Side-chain replacements in a minibinder against ribosomal protein eL18

The binder covered a surface made up of a helix near the target's N terminus, bearing both nonpolar side chains and arginines, and the adjoining loops and strands. The target was large ribosomal subunit protein eL18 from Candidatus Marsarchaeota, and the binder was 70 residues long. All structures and binding effects were computed from a model, not measured.

Target sequence: MKRTGPTNLFLRMEIRRIKKAAKGSAFWKAVFKEVNKSRRLVHEVNLSKIARYAKPDSIVVVPGRVLGAGTINSPITIAALSFSKSAQKKIVQAGGRALPLSEVVRVNPSGSGLVILK

Starting binder: SEMFYSDAEILSNPVLRQEMIRLLKEDYGPDDPELKEIISYLAAYYKDDPEKMAGVREDNEEMGAGVDLQ

Predicted structure:
Amino acid sequence: MKRTGPTNLFLRMEIRRIKKAAKGSAFWKAVFKEVNKSRRLVHEVNLSKIARYAKPDSIVVVPGRVLGAGTINSPITIAALSFSKSAQKKIVQAGGRALPLSEVVRVNPSGSGLVILK
Amino acid sequence: SEMFYSDAEILSNPVLRQEMIRLLKEDYGPDDPELKEIISYLAAYYKDDPEKMAGVREDNEEMGAGVDLQ
């Protein structure tokens, strides 16, 4: 169960949907490679880094977890495997959106125009 | 919980549980080893509570999903 099987149904389904998209997209293949790594190697990205590198009108794709350290002062759409509670709050307070990766897969299966940040 | 939904939230909410069943139907073939792991996990999750199992069986029959705990 927790030790030998899926410990999070949402996470398993998210990775599965990214894996399917990777078959037809170099972008999602790159994302899949990162999210399918060992759980100890999952990327953690602070809001300060996102705020520094985000471009206007682009969705920032984080193949890992978004942490709440730093500030974000503009409305940025960010997709990730998970968000800390403080990160989610700060993103929404700045007028942005915190999305699951599968929602971006659904609306942009090719990955065109998306930016990976890790 | 740091995920958008915990397993307990998905399994205790009929709307989220039905969405999970739909995704299992759409995303997995019947022989997928990962689907077998998920079904085994669900069977273990409901093992000690017949009331929980009744809900899962009812959802499967209502949706016609074919997701069966065996």

Each trial was compared with the parent, the best design up to that point. All replacements were in the binder.

When Y41E was introduced in trial 1, the predicted complex was weaker. Binder Tyr41, in helix 3, had rested against target Leu9, and the variant could not be placed reliably. Loss of that nonpolar contact may have contributed.

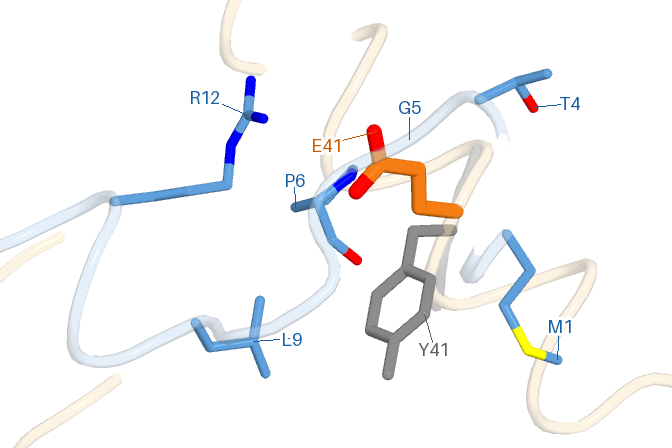
Y41E on the parent's pose near target Pro6, Leu9 and Arg12, with the old side chain gray, the new one orange and target residues blue. The close-ups each come from a single predicted structure, whose polar contacts are dashed; a bond that most other predictions lack is treated as absent in the text.

In trial 2, Y41F made the binder bind worse in the model. Phenylalanine kept the ring that had met target Leu9, yet no dependable pose emerged, suggesting that a ring alone could not stand in for tyrosine.

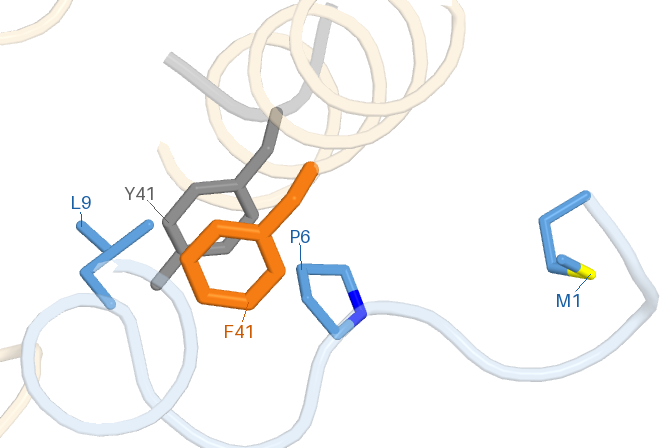
Y41F with target Met1, Pro6 and Leu9.

What E2L, I38M and Y41E did together in trial 3 was greatly strengthen predicted binding, and the variant became the parent. The pose shifted. In the binder's N-terminal loop, position 2 traded a salt bridge to target Arg65 for packing against target Phe10. In helix 3, Met38 lay against target Leu9 and Arg12, which isoleucine had only grazed, while Glu41 hydrogen-bonded to target Thr7 and paired with Arg12. Y41E had been unfavorable alone, so its companions may have either accommodated it or outweighed its cost.

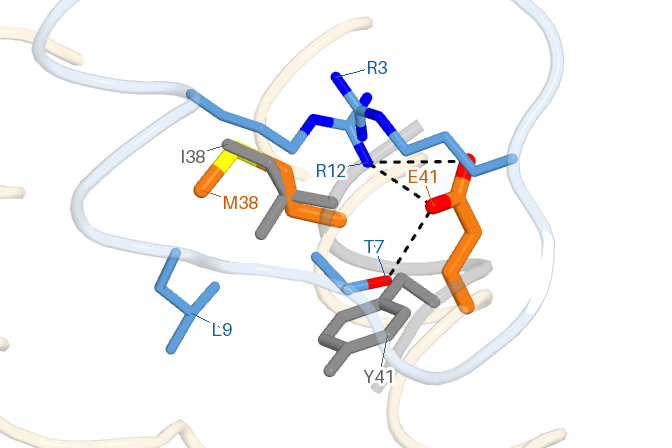
Y41E and I38M near target Thr7, Leu9 and Arg12, with the old binder overlaid on the new pose.

The combination of L23A, L24G and D27K in trial 4 was strongly unfavorable for predicted binding. In the parent's helix 2, Leu23 and Leu24 had covered target Met13, and Asp27 had formed a salt bridge with target Arg17. The variant had no reliable pose. Lost packing, a helix-loosening glycine and charge repulsion were all plausible causes.

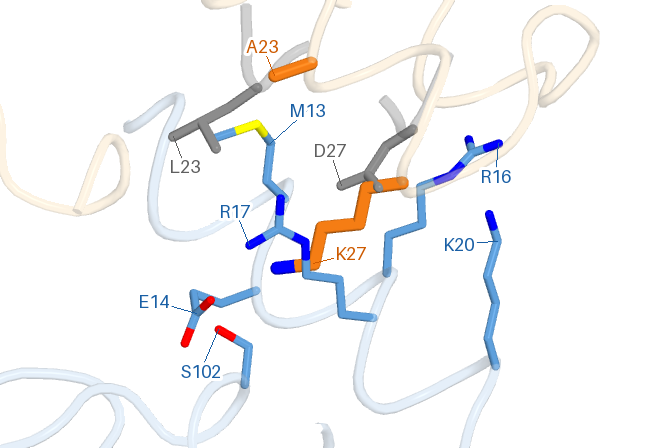
D27K and L23A on the parent's pose near target Met13, Arg16 and Arg17.

The binder carrying L2F, in trial 5, fell far short of the parent in computed binding. Both side chains touched target Phe10, but binder Asp7 lost its hydrogen bond to the target Asn8 backbone and its packing against target Leu9. The bulkier ring may have disturbed the surrounding fit, despite new contacts elsewhere.

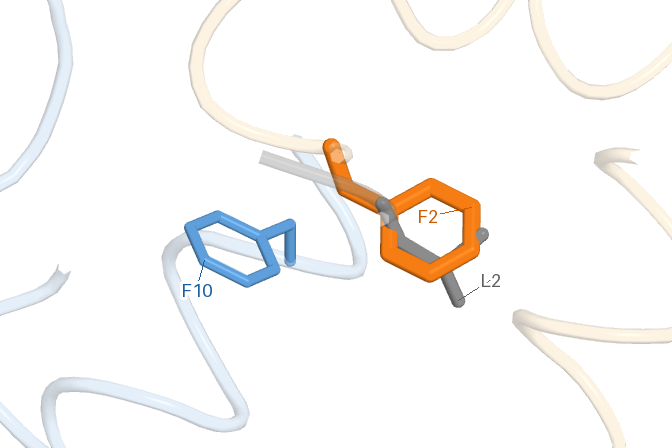
L2F with target Phe10.

In trial 6, E26K, E34Q and L42G amounted to a large downgrade in predicted binding. Binder Glu26 had skimmed target Arg17, Glu34 had paired with target Arg16, and Leu42 had lain against target Thr7 and Leu9. The variant's placement was uncertain, perhaps because it gave up both packing and negative charge near arginines.

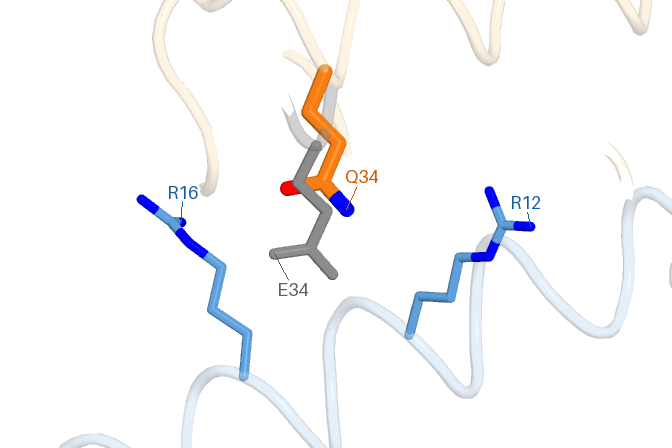
E34Q with target Arg12 and Arg16.

When D27W, E37Y and Y45V were introduced in trial 7, the modelled complex was much weaker. Binder Asp27 and Glu37 had formed salt bridges with target Arg17 and Arg12, respectively, and Tyr45 had covered target Pro6. No trustworthy pose was found; uncharged aromatics presumably substituted poorly for the acids, and valine had less reach than tyrosine.

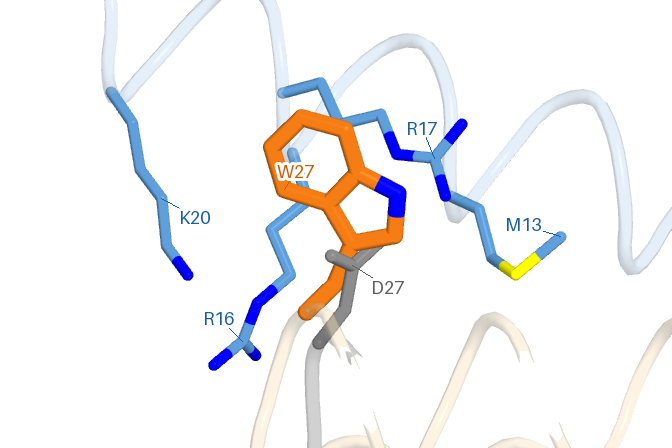
D27W on the parent's pose near target Met13, Arg16 and Arg17.

In trial 8, L24N, E34D and E41R made predicted binding far worse. Binder Leu24 had contacted target Met13, while Glu34 and Glu41 had paired with target Arg16 and Arg12, respectively. Repulsion between the new arginine and target Arg12 was plausible, but the variant had no settled pose and its replacements were not tested separately.

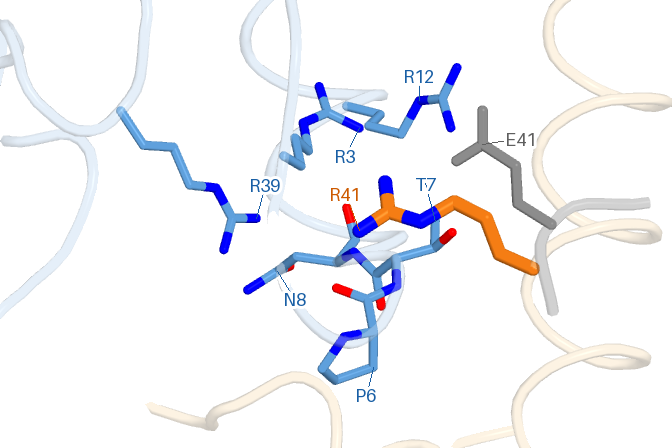
E41R on the parent's pose near target Thr7 and Arg12.

The effect of M38E in trial 9 was to weaken predicted binding sharply. Binder Met38 had nestled against target Leu9 and Arg12, and the variant could not be positioned with confidence. Despite the nearby arginine, this site appeared to need nonpolar packing more than another negative charge.

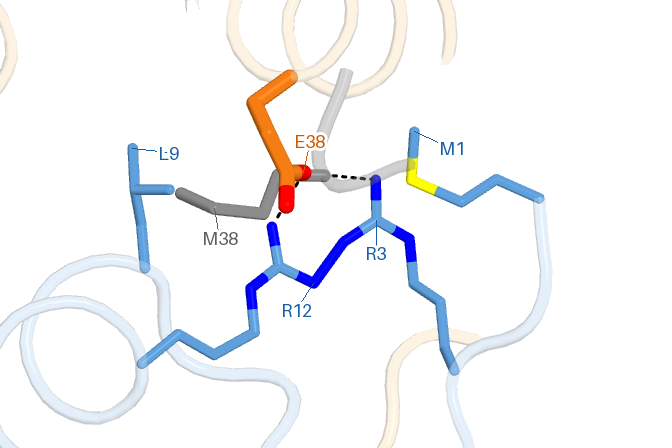
M38E with target Leu9 and Arg12.

In trial 10, M3I with D59I was favorable for predicted binding, and both were carried forward. Like methionine, binder Ile3 contacted target Phe10, Phe83 and Pro100, but it reached target Leu81 and Ser82 in place of Leu99. In helix 4, binder Asp59 had made no lasting contact, and Ile59 only brushed target Leu9. Neither replacement could be credited alone.

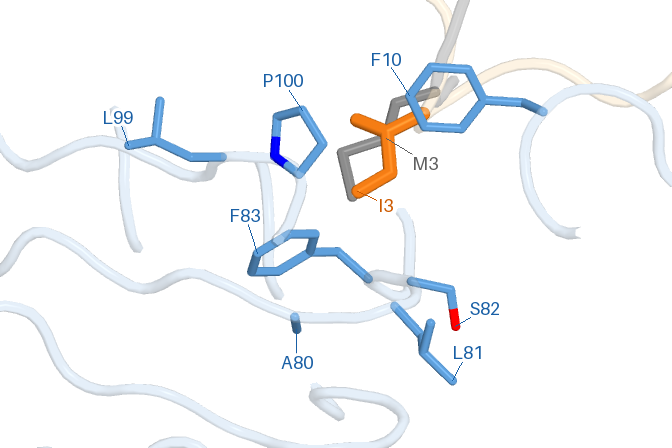
M3I with target Phe10, Leu81, Ser82, Phe83 and Pro100.

The binder carrying F4I, in trial 11, outperformed the parent in modelled binding and took its place. Binder Ile4 kept contact with target Phe83 and Gln88 and exchanged target Ala98 for Lys85. A compact aliphatic group may have fitted better than a ring beside the lysine's hydrocarbon stem.

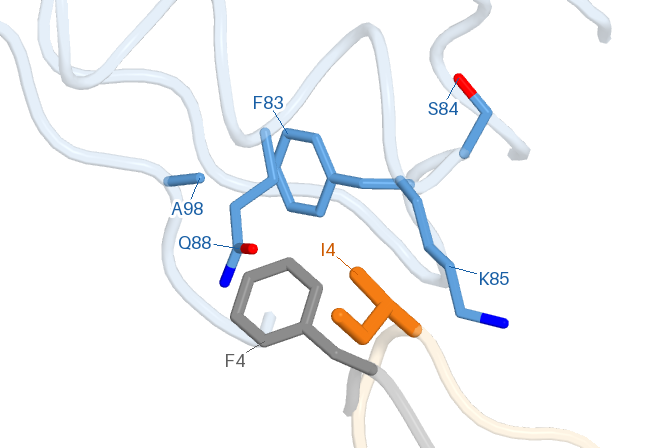
F4I with target Phe83, Lys85, Gln88 and Ala98.

E34W, in trial 12, was a major downgrade to predicted binding. Binder Glu34 had formed salt bridges with target Arg12 and Arg16, whereas tryptophan merely lay against them, and binder Glu37 also lost its bridge to Arg12. Packing apparently could not replace charge pairing here.

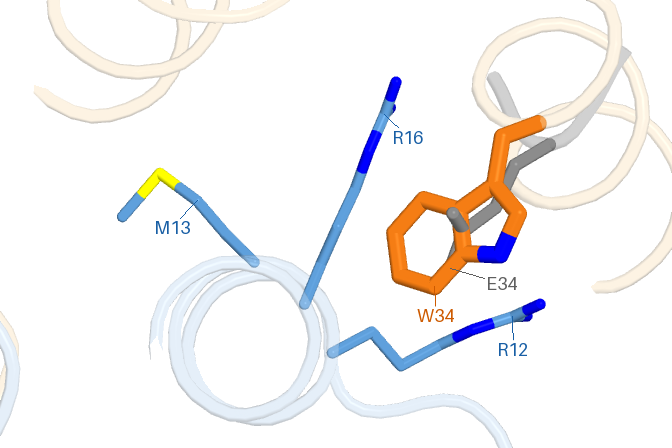
E34W with target Arg12, Met13 and Arg16.

When E9Q, L24Q and E26D were introduced in trial 13, the predicted complex was weaker. Binder position 9 lost its salt bridge to target Lys85, while Asp26 preserved the one to target Arg17. Binder Gln24 met target Phe10 and Met13 and hydrogen-bonded to target Glu14, where leucine had scarcely reached Met13. These gains seemingly did not offset the lost bridge and reduced packing by binder Ile3 and Ile4.

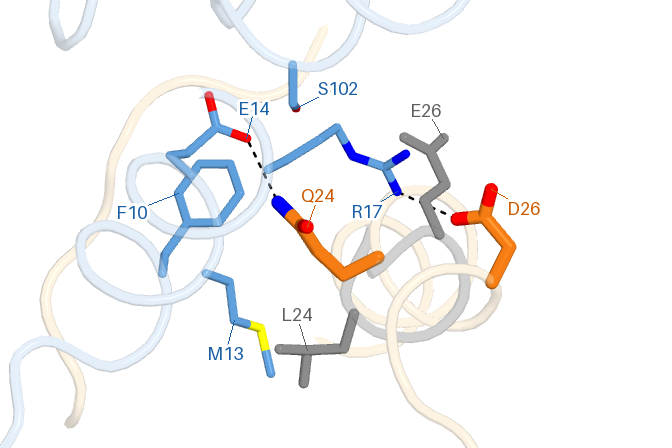
L24Q and E26D near target Phe10, Met13, Glu14 and Arg17, with the old binder overlaid on the new pose.

In trial 14, L2M and I3F made the binder bind worse in the model. Binder Met2 still met target Phe10, but Phe3 lacked isoleucine's contacts with target Leu81 and Ser82, and binder Ile4 came away from target Phe83, Lys85 and Gln88. The ring may have been too large for the loop to seat fully.

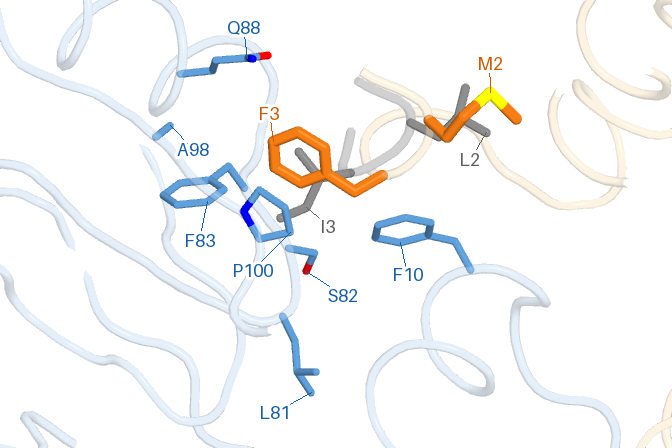
I3F and L2M with target Phe10, Leu81, Phe83 and Pro100.

What I3M did in trial 15 was leave predicted binding about as it was, so Ile3 was retained. Binder Met3 exchanged target Leu81 and Ser82 for Ala98 and Leu99 and made a main-chain hydrogen bond with target Phe83. Either side chain seemed to fit, which cautioned against attributing the gain in trial 10 to M3I alone.

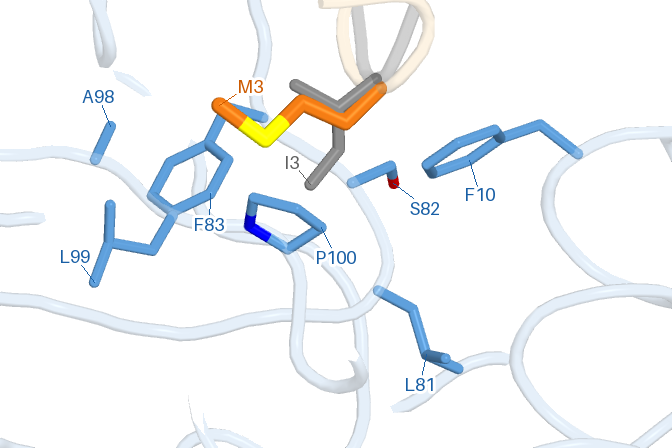
I3M with target Phe10, Phe83, Ala98 and Leu99.

L2M alone, in trial 16, was roughly neutral for predicted binding and was not kept. Methionine preserved the contact with target Phe10, while binder Ile3 shifted its contacts toward target Ala98 and Leu99. This pointed to I3F as the likelier liability in trial 14.

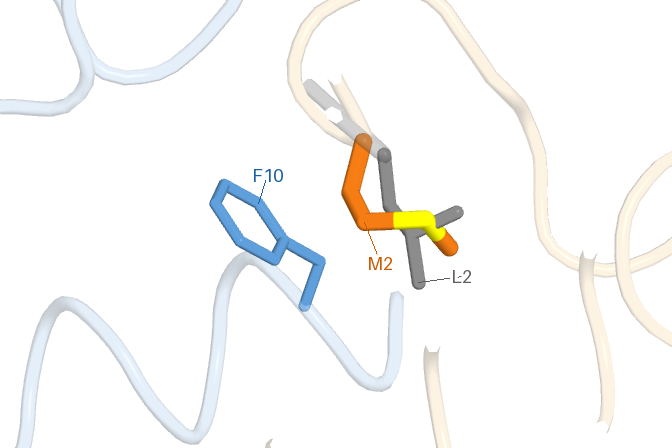
L2M with target Phe10.

The binder carrying L2E, in trial 17, greatly underperformed the parent in computed binding. Binder Glu2 left target Phe10 and only grazed target Gln88, and binder Ile3 and Ile4 both lost some packing. This reversion supported a need for a nonpolar residue here and suggested that E2L had contributed in trial 3.

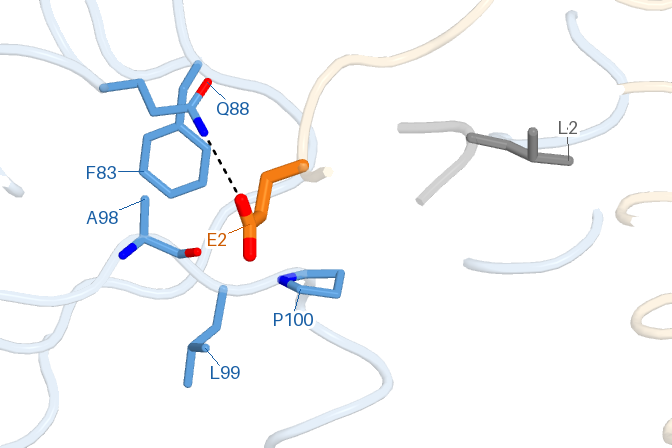
L2E near target Phe83 and Gln88, with the old binder overlaid on the new pose.

I4V, in trial 18, amounted to a near-neutral replacement for predicted binding, and the parent stood. Binder Val4 reached target Phe83, Lys85 and Gln88 as isoleucine had, so the extra carbon appeared dispensable.

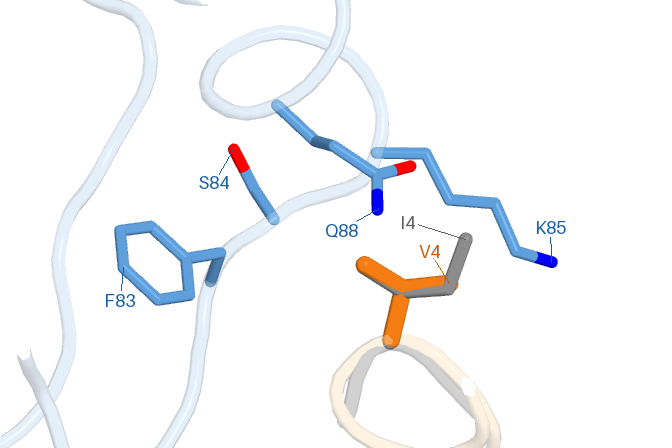
I4V with target Phe83, Lys85 and Gln88.

The best design overall came from trial 11 and carried E2L, M3I, F4I, I38M, Y41E and D59I. Its interface was modelled with confidence, and it was predicted to bind far better than the starting binder.

Final binder: SLIIYSDAEILSNPVLRQEMIRLLKEDYGPDDPELKEMISELAAYYKDDPEKMAGVREINEEMGAGVDLQ

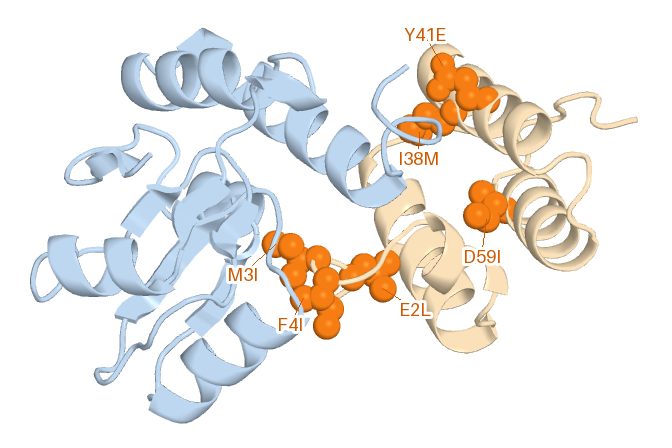
The final complex, with the target pale blue, the binder pale orange and side chains that differ from the start as orange spheres.

The predictions favored a nonpolar, nonaromatic stretch of binder loop over target Phe10, Phe83 and their neighbors: leucine or methionine at position 2, isoleucine or methionine at 3, and isoleucine or valine at 4. They also favored methionine at 38 against target Leu9 and Arg12, and glutamate at 34 between target Arg12 and Arg16. Grouped replacements gave less direct support for acids at binder positions 9, 27, 37 and 41, facing the target's basic residues, and for packing by binder Leu23, Leu42 and Tyr45; Glu41 was accepted only alongside Leu2 and Met38. The predictions argued against phenylalanine at positions 2 to 4, glutamate at the packing positions 2 and 38, and removing or reversing the negative charge opposite the target's arginines.